# Minibinder designs against a probable branched-chain-amino-acid aminotransferase

Target, a probable branched-chain-amino-acid aminotransferase: MTETPTPWSAGAAYLDGRFMPIGEAAIPITDWGYRRSDVTYDVVGVRDGAFFRLDDHVRRFRASMEAFRLKPPEDDEAIKRVLHRCVALAGLRDAYVAMDCLRGRPPAGQPYHPAYARNYLAAFALPWISLVRPDVMERGAHLVVAETLRIPARSVDPRAKNFHWADLTKGQFEAHDRGADFCVLLDEDGHVTEGPGFNLFVVADGRLATPDAGVLEGLTRQSVIELAGELGMPVAVRKVEVAELRDADEILLVTTAGGIMPASRIDGRIMGNDRPGPVFRRLHDAFWKKRAEGWHATPVDYASGTI

Starting binder: SFTGENNDERYEEALDYLERIKKYELMSDSLYDNLVAQLQAALDSGSSEAIDAFIEMLEEMMQDPSS

A model of the two together, with the target as the first chain:
């Protein structure tokens, strides 16, 4: 059953018009995408040969590029073809697929200003990894509210997916140092925003709420809103106070790579019986049932991987 | 943790872990089936090194969210 790995089997990349095995892909260290975090990105999963919400991810990526004033030569259809081909070249049925647009660097003889840099697309597909272990799913994640505040949305707009992660990284260390799995950051007014790489929902009295501002508008978040509507579960997209988070019956964490994840503790307070709750179980089961039925699926075009 | 004292015990522990992964949809059916087949091949080889390599690879595919 084992096959000899090829250079492509570890992943495939696209850089500015060229496809290559992942191990050959590199960004110049002087690129302002690295030097200044002047880069936006999006990530989409492939599971069992199909993208989930491909068109939505590409649409969000385009919106983020517009917010950053990044203009790669590829249009959205070309970007989708690049993503399909990365997956197909690597021969992956299950993949983590990223699309990035980098500022570049102003060329010699031009003003040293972002308006004069030639922006370019970088994309890649890697073999699937899970961002959560089964024991976390079984016991529920332990959360803390970080002391670190979210960068103000007027300074760095979280709706444009970005790598200005200093606040999130500090929060990750706070959670680690306090023996927790994840952190949640507040804005300066004490409203819940998000955590590193995830949106969240609070559950109280059978009703769901998720923050309406200061967050990435996650596509798993959108999927849960859609499912809750289909299941007759009340959902509000609104400001969520930190007290609501600390007093919640359940908290759900949602990510592209991790799906729907339960929490069982917040700031040391045990929710329910210190285990995932019934709203989690209902939404998790519905999400994966819908996915198995082809919900928002786009099959990978594996013929595009012919070299 | 994988604490089994022989290849059969370590095989059973790895299989149990894979079943828990599948229970929570952390992998697709096809990836799960492929990994089960790889684990079986490692057991059939009689090599403890093959079992150890499989377990190490499996652990690398599963990230610890607390870190």

All structures and effects on binding were computed, and none was tested experimentally.

## Glu59Met

Binder Glu59, in the third helix, only grazed target Arg133. Under Glu59Met, predicted binding was essentially unaffected, and the starting binder remained the incumbent. Methionine made equally little contact. Binder Tyr17 lost its hydrogen bond to Arg133, apparently at little cost.

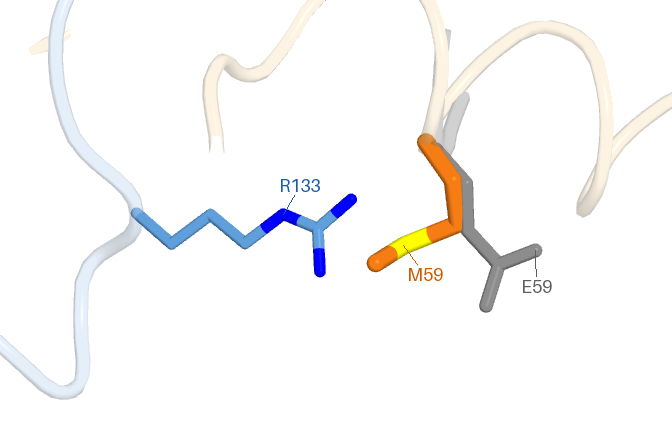
Glu59Met beside target Arg133, with the old side chain gray, the new one orange and target residues blue. In every panel, a dashed line is a polar contact in that particular model; the discussion ignores those that don't recur across predictions.

## Ser30Leu

Binder Ser30, in the second helix, hydrogen-bonded to target Asp48. The model indicated that Ser30Leu greatly weakened the interface. Leucine rested against target Arg93 but had no hydroxyl to offer Asp48, and neighboring binder contacts with Asp48 and Asp94 disappeared. This acidic patch probably suited a small polar residue.

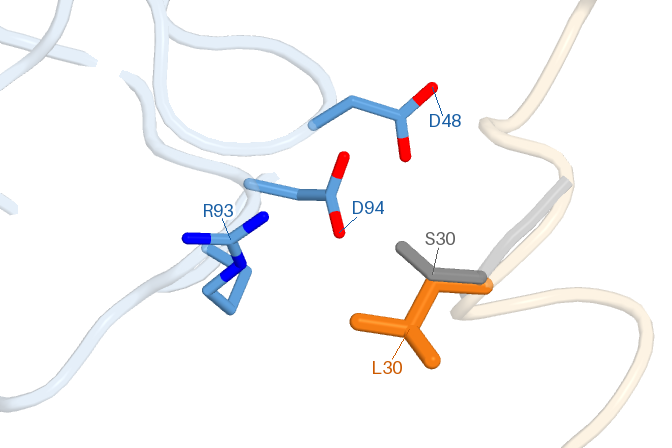
Ser30Leu with target Asp48, Arg93 and Asp94.

## Ser28Tyr

Binder Ser28, in the loop after the first helix, lay against target Arg47 and Asp48 and hydrogen-bonded to Asp94. Ser28Tyr rendered the binder far less sticky in the prediction. No reliable binding geometry emerged, perhaps because an aromatic ring could not fit where serine had.

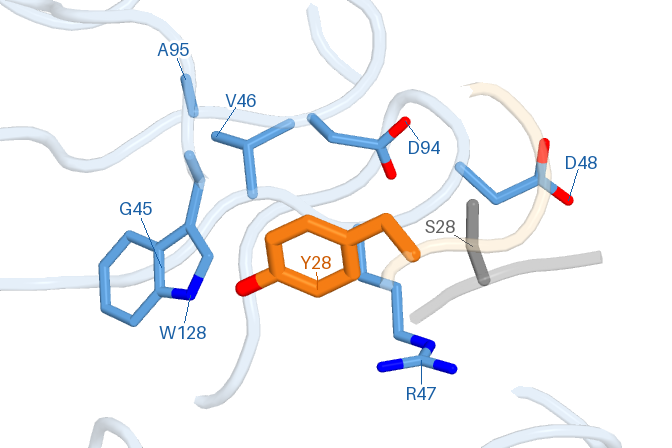
Ser28Tyr with target Arg47, Asp48, Asp94 and surrounding residues.

## Tyr24His

Binder Tyr24, in the first helix, covered target Met137 and Glu138, while its backbone hydrogen-bonded to His284. When Tyr24His was modeled, the complex was destabilized. Histidine kept those contacts, reached target Pro134 and hydrogen-bonded to Glu138, so local contacts did not explain the decline. Some packing by binder Met62 and Gln63 was lost farther away.

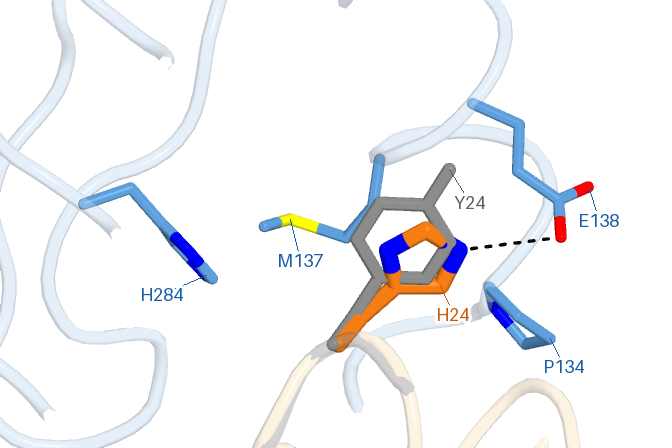
Tyr24His with target Pro134, Met137, Glu138 and His284.

## Glu25Asn + Met27Ile + Met62Gln

Binder Glu25 formed a salt bridge with target Arg47 and leaned on Trp288, and the Met27 backbone also bonded to Arg47. Binder Met62 contacted target Ser130 and Arg133. The variant was predicted to bind worse. Asn25 replaced the salt bridge with a hydrogen bond, Ile27 kept the backbone bond, and Gln62 made only glancing contact. Losing the charge pair was one plausible cause among several.

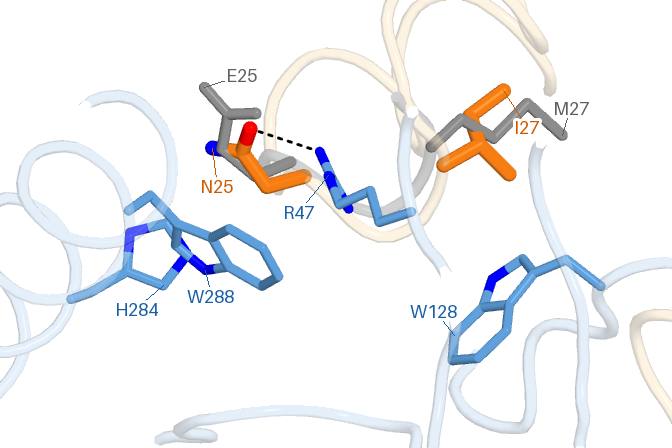
Glu25Asn and Met27Ile with target Arg47, Trp128, His284 and Trp288.

## Ala37Met + Met61Glu + Gln63Asn

Binder Ala37 had no lasting target contact. Binder Met61 and Gln63 both made backbone hydrogen bonds to target Ser130, with Gln63 also touching Ile129, Leu131 and Arg133. Computed affinity decreased relative to the incumbent. Met37 stayed off the interface, Glu61 scarcely reached the target and Asn63 disengaged. The loosened hold on this target loop probably mattered, though no change was isolated.

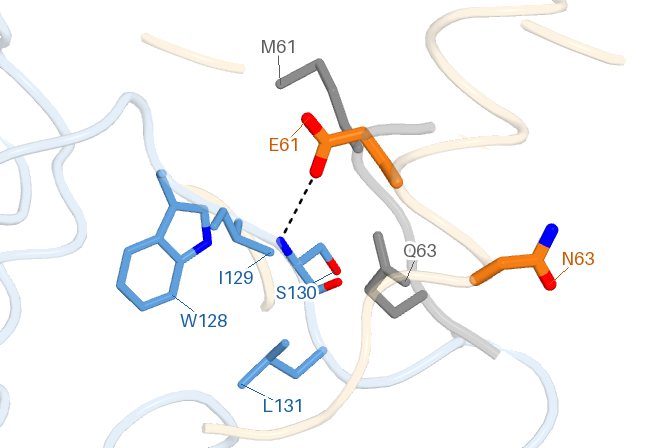
Gln63Asn and Met61Glu with target Trp128, Ile129, Ser130 and Leu131.

## Leu26Arg

Binder Leu26 sat against target Val132, Pro134 and Met137, with a backbone hydrogen bond to Trp128. Under Leu26Arg, predicted binding was worse. The binder shifted, and arginine retained only the backbone bond. A long, charged side chain seemed poorly suited to this nonpolar patch.

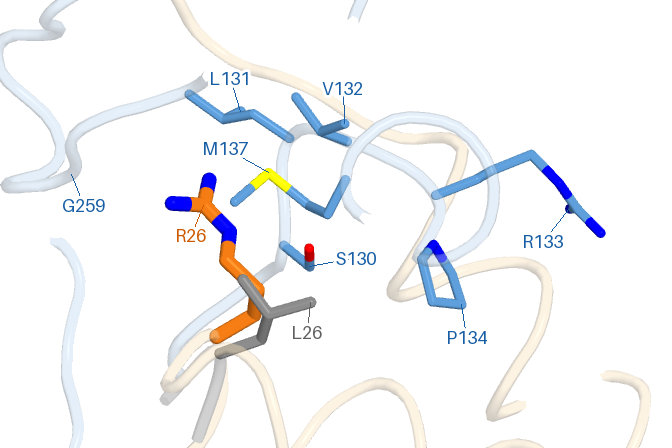
Leu26Arg with target Val132, Pro134, Met137 and nearby residues.

## Glu25Arg + Leu31Ile + Glu59Ser

Binder Glu25 paired with target Arg47, Leu31 touched target Asp94, and Glu59 brushed target Arg133. According to the model, the combination weakened the interface. Ile31 still touched Asp94, and Ser59 made no lasting contact. Arg25 kept its backbone bond and Trp288 contact but could not form a salt bridge with another arginine, a likely contributor.

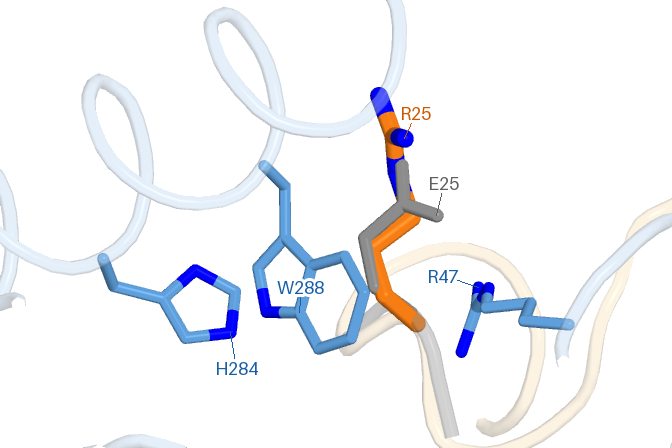
Glu25Arg with target Arg47, His284 and Trp288.

## Met62Lys + Pro65Phe + Ser67Asn

In the binder's tail, Met62 touched target Ser130 and Arg133, Pro65 touched Val132, Val136 and Phe182, and Ser67 had no stable partner. These changes made the modeled binder stickier, and this design became the incumbent.

The binder repositioned, and Lys62 settled against target Ile129. Phe65 entered a largely hydrophobic pocket of target Val132, Phe182, Gly197, Phe198, Thr255 and Met261. Asn67 hydrogen-bonded to target Glu194 and Asn199 and used its backbone to engage Arg60, Gly197 and Leu219. Aromatic burial and polar anchoring probably both helped, although their shares could not be separated.

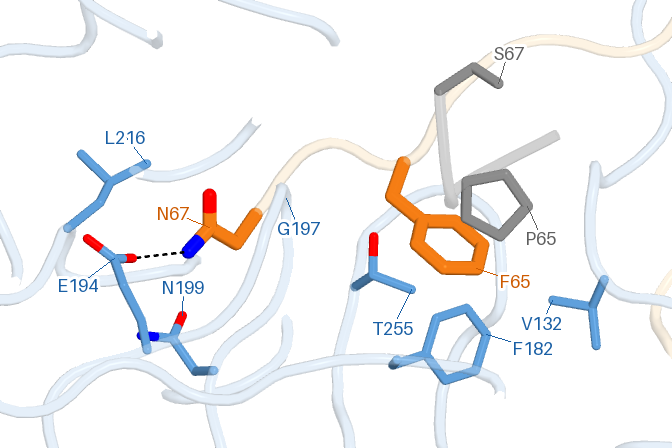
Pro65Phe and Ser67Asn, with the old binder laid onto the new pose, among target residues including Phe182, Glu194, Gly197 and Asn199.

## Tyr24Asp + Lys62Trp + Phe65Ile

Binder Tyr24 covered target Met137 and Glu138, Lys62 lay on Ile129, and Phe65 occupied the Phe182 pocket. When these changes were modeled, the complex was strongly destabilized. Asp24 brought a negative charge close to Glu138, Trp62 moved onto target Leu131, Val132 and Arg133, and Ile65 reached only Val132. Repulsion and an underfilled pocket were both plausible causes.

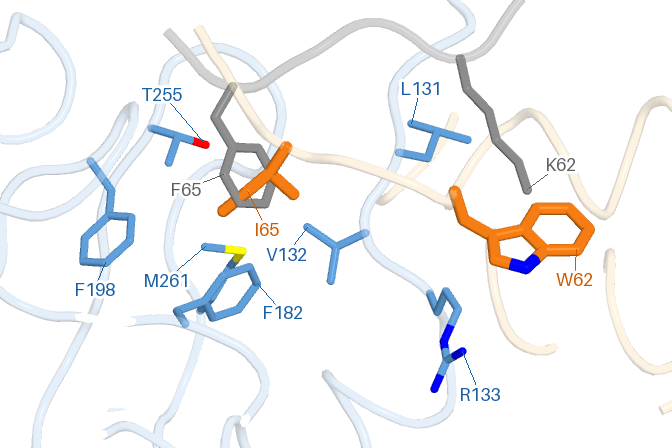
Phe65Ile and Lys62Trp with target residues including Val132, Arg133, Phe182 and Phe198.

## Ile21Ala + Glu25Gly + Met27Ile

Binder Ile21, in the first helix, rested on target Pro134. Glu25 engaged target Arg47 and Trp288, and Met27 contacted Arg47 and now Ile129. This variant was expected to bind worse. Ala21 hardly reached Pro134, Gly25 kept only its backbone bond, and Ile27 traded Ile129 for target Leu131. Trimming side chains probably cost useful packing and the salt bridge, though the effects were confounded.

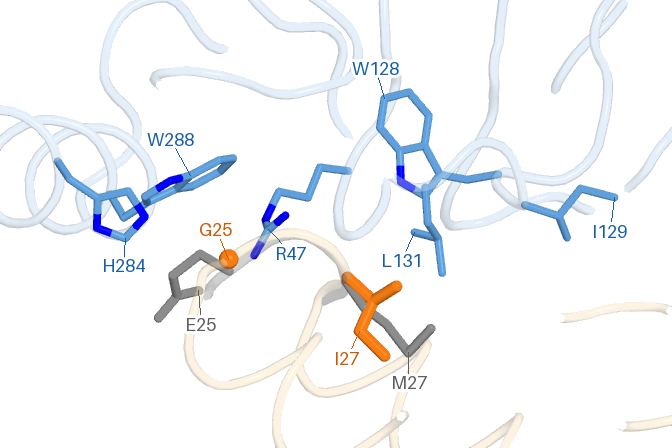
Glu25Gly and Met27Ile with target residues including Arg47, Ile129, Leu131 and Trp288.

## Leu26Tyr + Gln63Ala + Phe65Trp

In the incumbent, binder Leu26 touched target Ser130, Val132 and Gly258. Gln63 met target Tyr96, Trp128 and the Ile129 backbone, while Phe65 filled its pocket. Predicted affinity fell sharply. Tyr26 exchanged Val132 for target Met137 and Trp288, and Ala63 kept only Tyr96. Trp65 stayed in the pocket but lost target Val132 and Thr255. The larger rings may have fitted poorly, or shortening Gln63 may have been responsible.

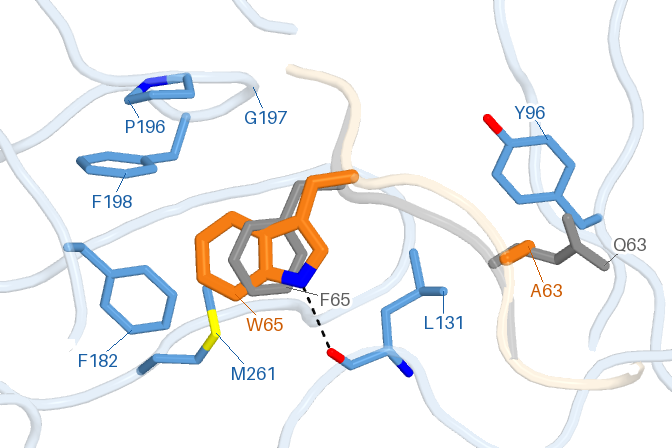
Phe65Trp and Gln63Ala with target residues including Tyr96, Phe182, Phe198 and Met261.

## Leu26Val + Ser28Val + Asn67Lys

Binder Leu26 lay against target Val132, Ser28 hydrogen-bonded to Asp48 and Asp94, and Asn67 bonded to Glu194 and Asn199. Under these changes, predicted binding was far worse. The model could not place the binder reliably, leaving no contacts to interpret. Removing the hydroxyl and amide could have undone both polar anchors.

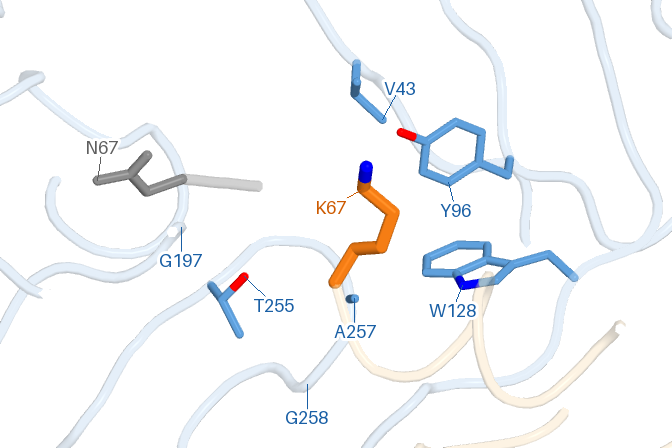
Asn67Lys, with the variant laid onto the earlier design's pose, near target residues including Tyr96, Trp128, Gly197 and Thr255.

## Leu31Tyr

Binder Leu31, in the second helix, touched target Asp94. The model suggested that Leu31Tyr weakened the interface. Tyrosine kept that contact, reached target Trp128 and hydrogen-bonded to its backbone. However, binder Tyr17 and Met27 lost target Ile129, and Leu26 lost Ser130, so accommodating the ring may have cost more than it returned.

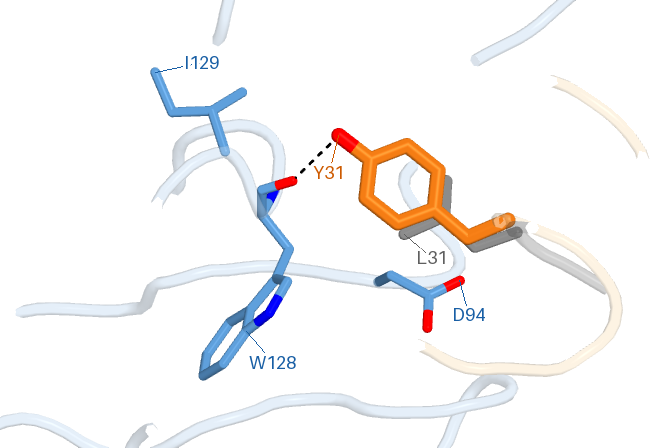
Leu31Tyr with target Asp94, Trp128 and Ile129.

## Ser66Asp

Binder Ser66 touched target Val43, hydrogen-bonded to Lys161 and made backbone bonds to Gly197, Thr255 and Thr256. Ser66Asp left the binder less sticky by the model's estimate. Aspartate preserved the backbone bonds, formed a salt bridge with Lys161 and hydrogen-bonded to target Tyr96. These contacts did not explain the result. Burying a charge may have been costly, and binder Tyr17 and Leu26 also lost packing.

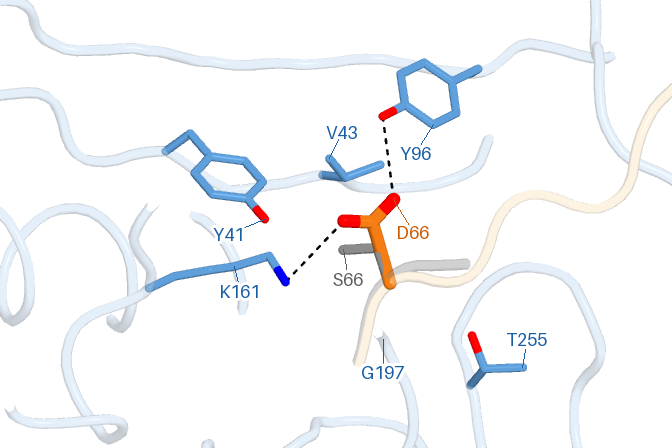
Ser66Asp with target residues including Val43, Tyr96, Lys161 and Thr255.

## Met27Ile

Binder Met27 lay on target Ile129 and bonded through its backbone to Arg47. When Met27Ile was modeled alone, the complex was destabilized. The backbone bond survived, but Ile27 missed Ile129, as did binder Tyr17 and Lys62. A side chain branching near the backbone may have suited this loop poorly, consistent with both earlier combinations containing it.

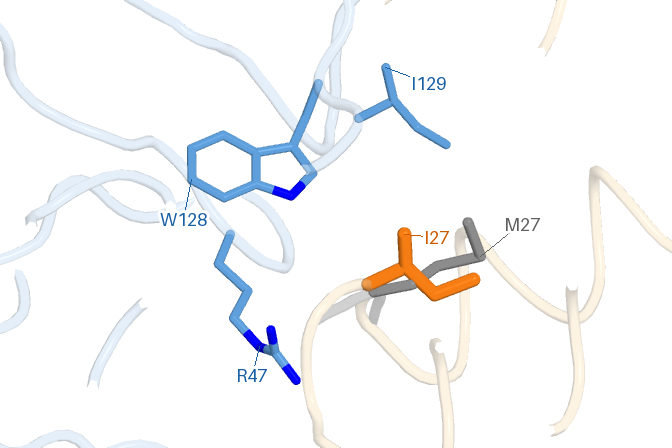
Met27Ile with target Arg47, Trp128 and Ile129.

## Ile21Met

Binder Ile21 contacted target Pro134. The Ile21Met variant was predicted to bind better and became the incumbent. Methionine kept Pro134 and also reached target Ser130. Nearby, binder Tyr24 gained Pro134 packing and a hydrogen bond to Glu138, while Glu25 touched target His284. The longer, flexible side chain probably seated the helix better, despite small losses at binder Leu26 and Gln63.

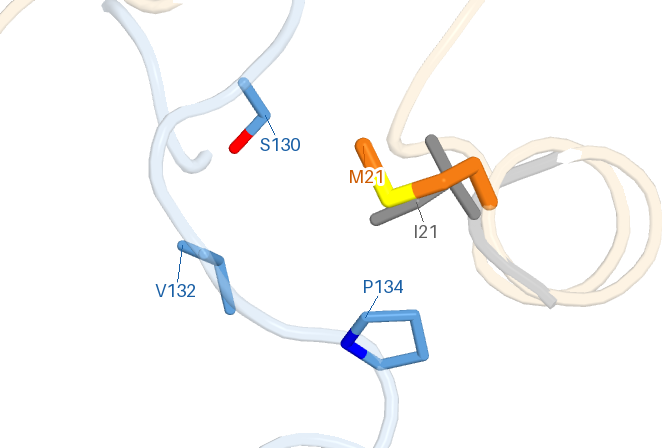
Ile21Met with target Ser130, Val132 and Pro134.

## What the predictions favored

The best design carried Ile21Met + Met62Lys + Pro65Phe + Ser67Asn. It was predicted to bind far better than the starting binder, with a confidently modeled interface.

Final binder: SFTGENNDERYEEALDYLERMKKYELMSDSLYDNLVAQLQAALDSGSSEAIDAFIEMLEEMKQDFSN

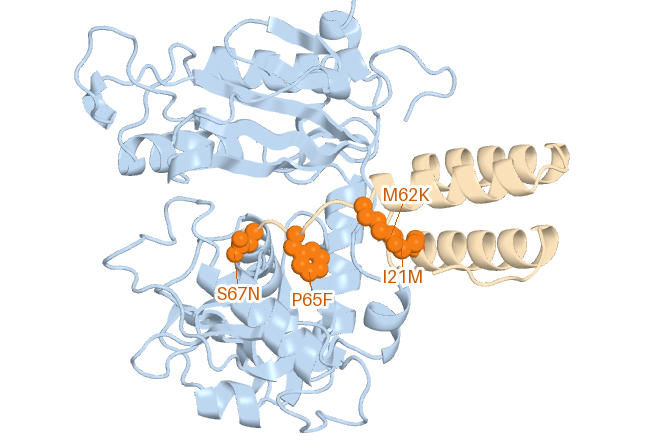
The whole final complex, with the target pale blue, the binder pale orange and side chains that differ from the start as orange spheres.

Along the target's Ile129 to Glu138 stretch, the predictions favored nonpolar packing from binder Met21, Tyr24, Leu26 and Met27. Flexible methionine outperformed isoleucine at both 21 and 27, while histidine at 24 and arginine at 26 were disfavored.

Around target Arg47, Asp48 and Asp94, they favored an acid at binder position 25 and small hydroxyl side chains at 28 and 30. Bulky replacements for either serine were especially damaging.

In the binder's tail, they favored Gln63 against target Tyr96 and Trp128, a phenylalanine at 65 in the Phe182 pocket, a neutral serine at 66 beside Lys161, and an amide at 67 for Glu194 and Asn199. Support for positions 25, 63, 65 and 67 came only from combined changes. The predictions argued against placing an acid near target Glu138, and against adding a local bond at the expense of packing on target Ile129 and Ser130.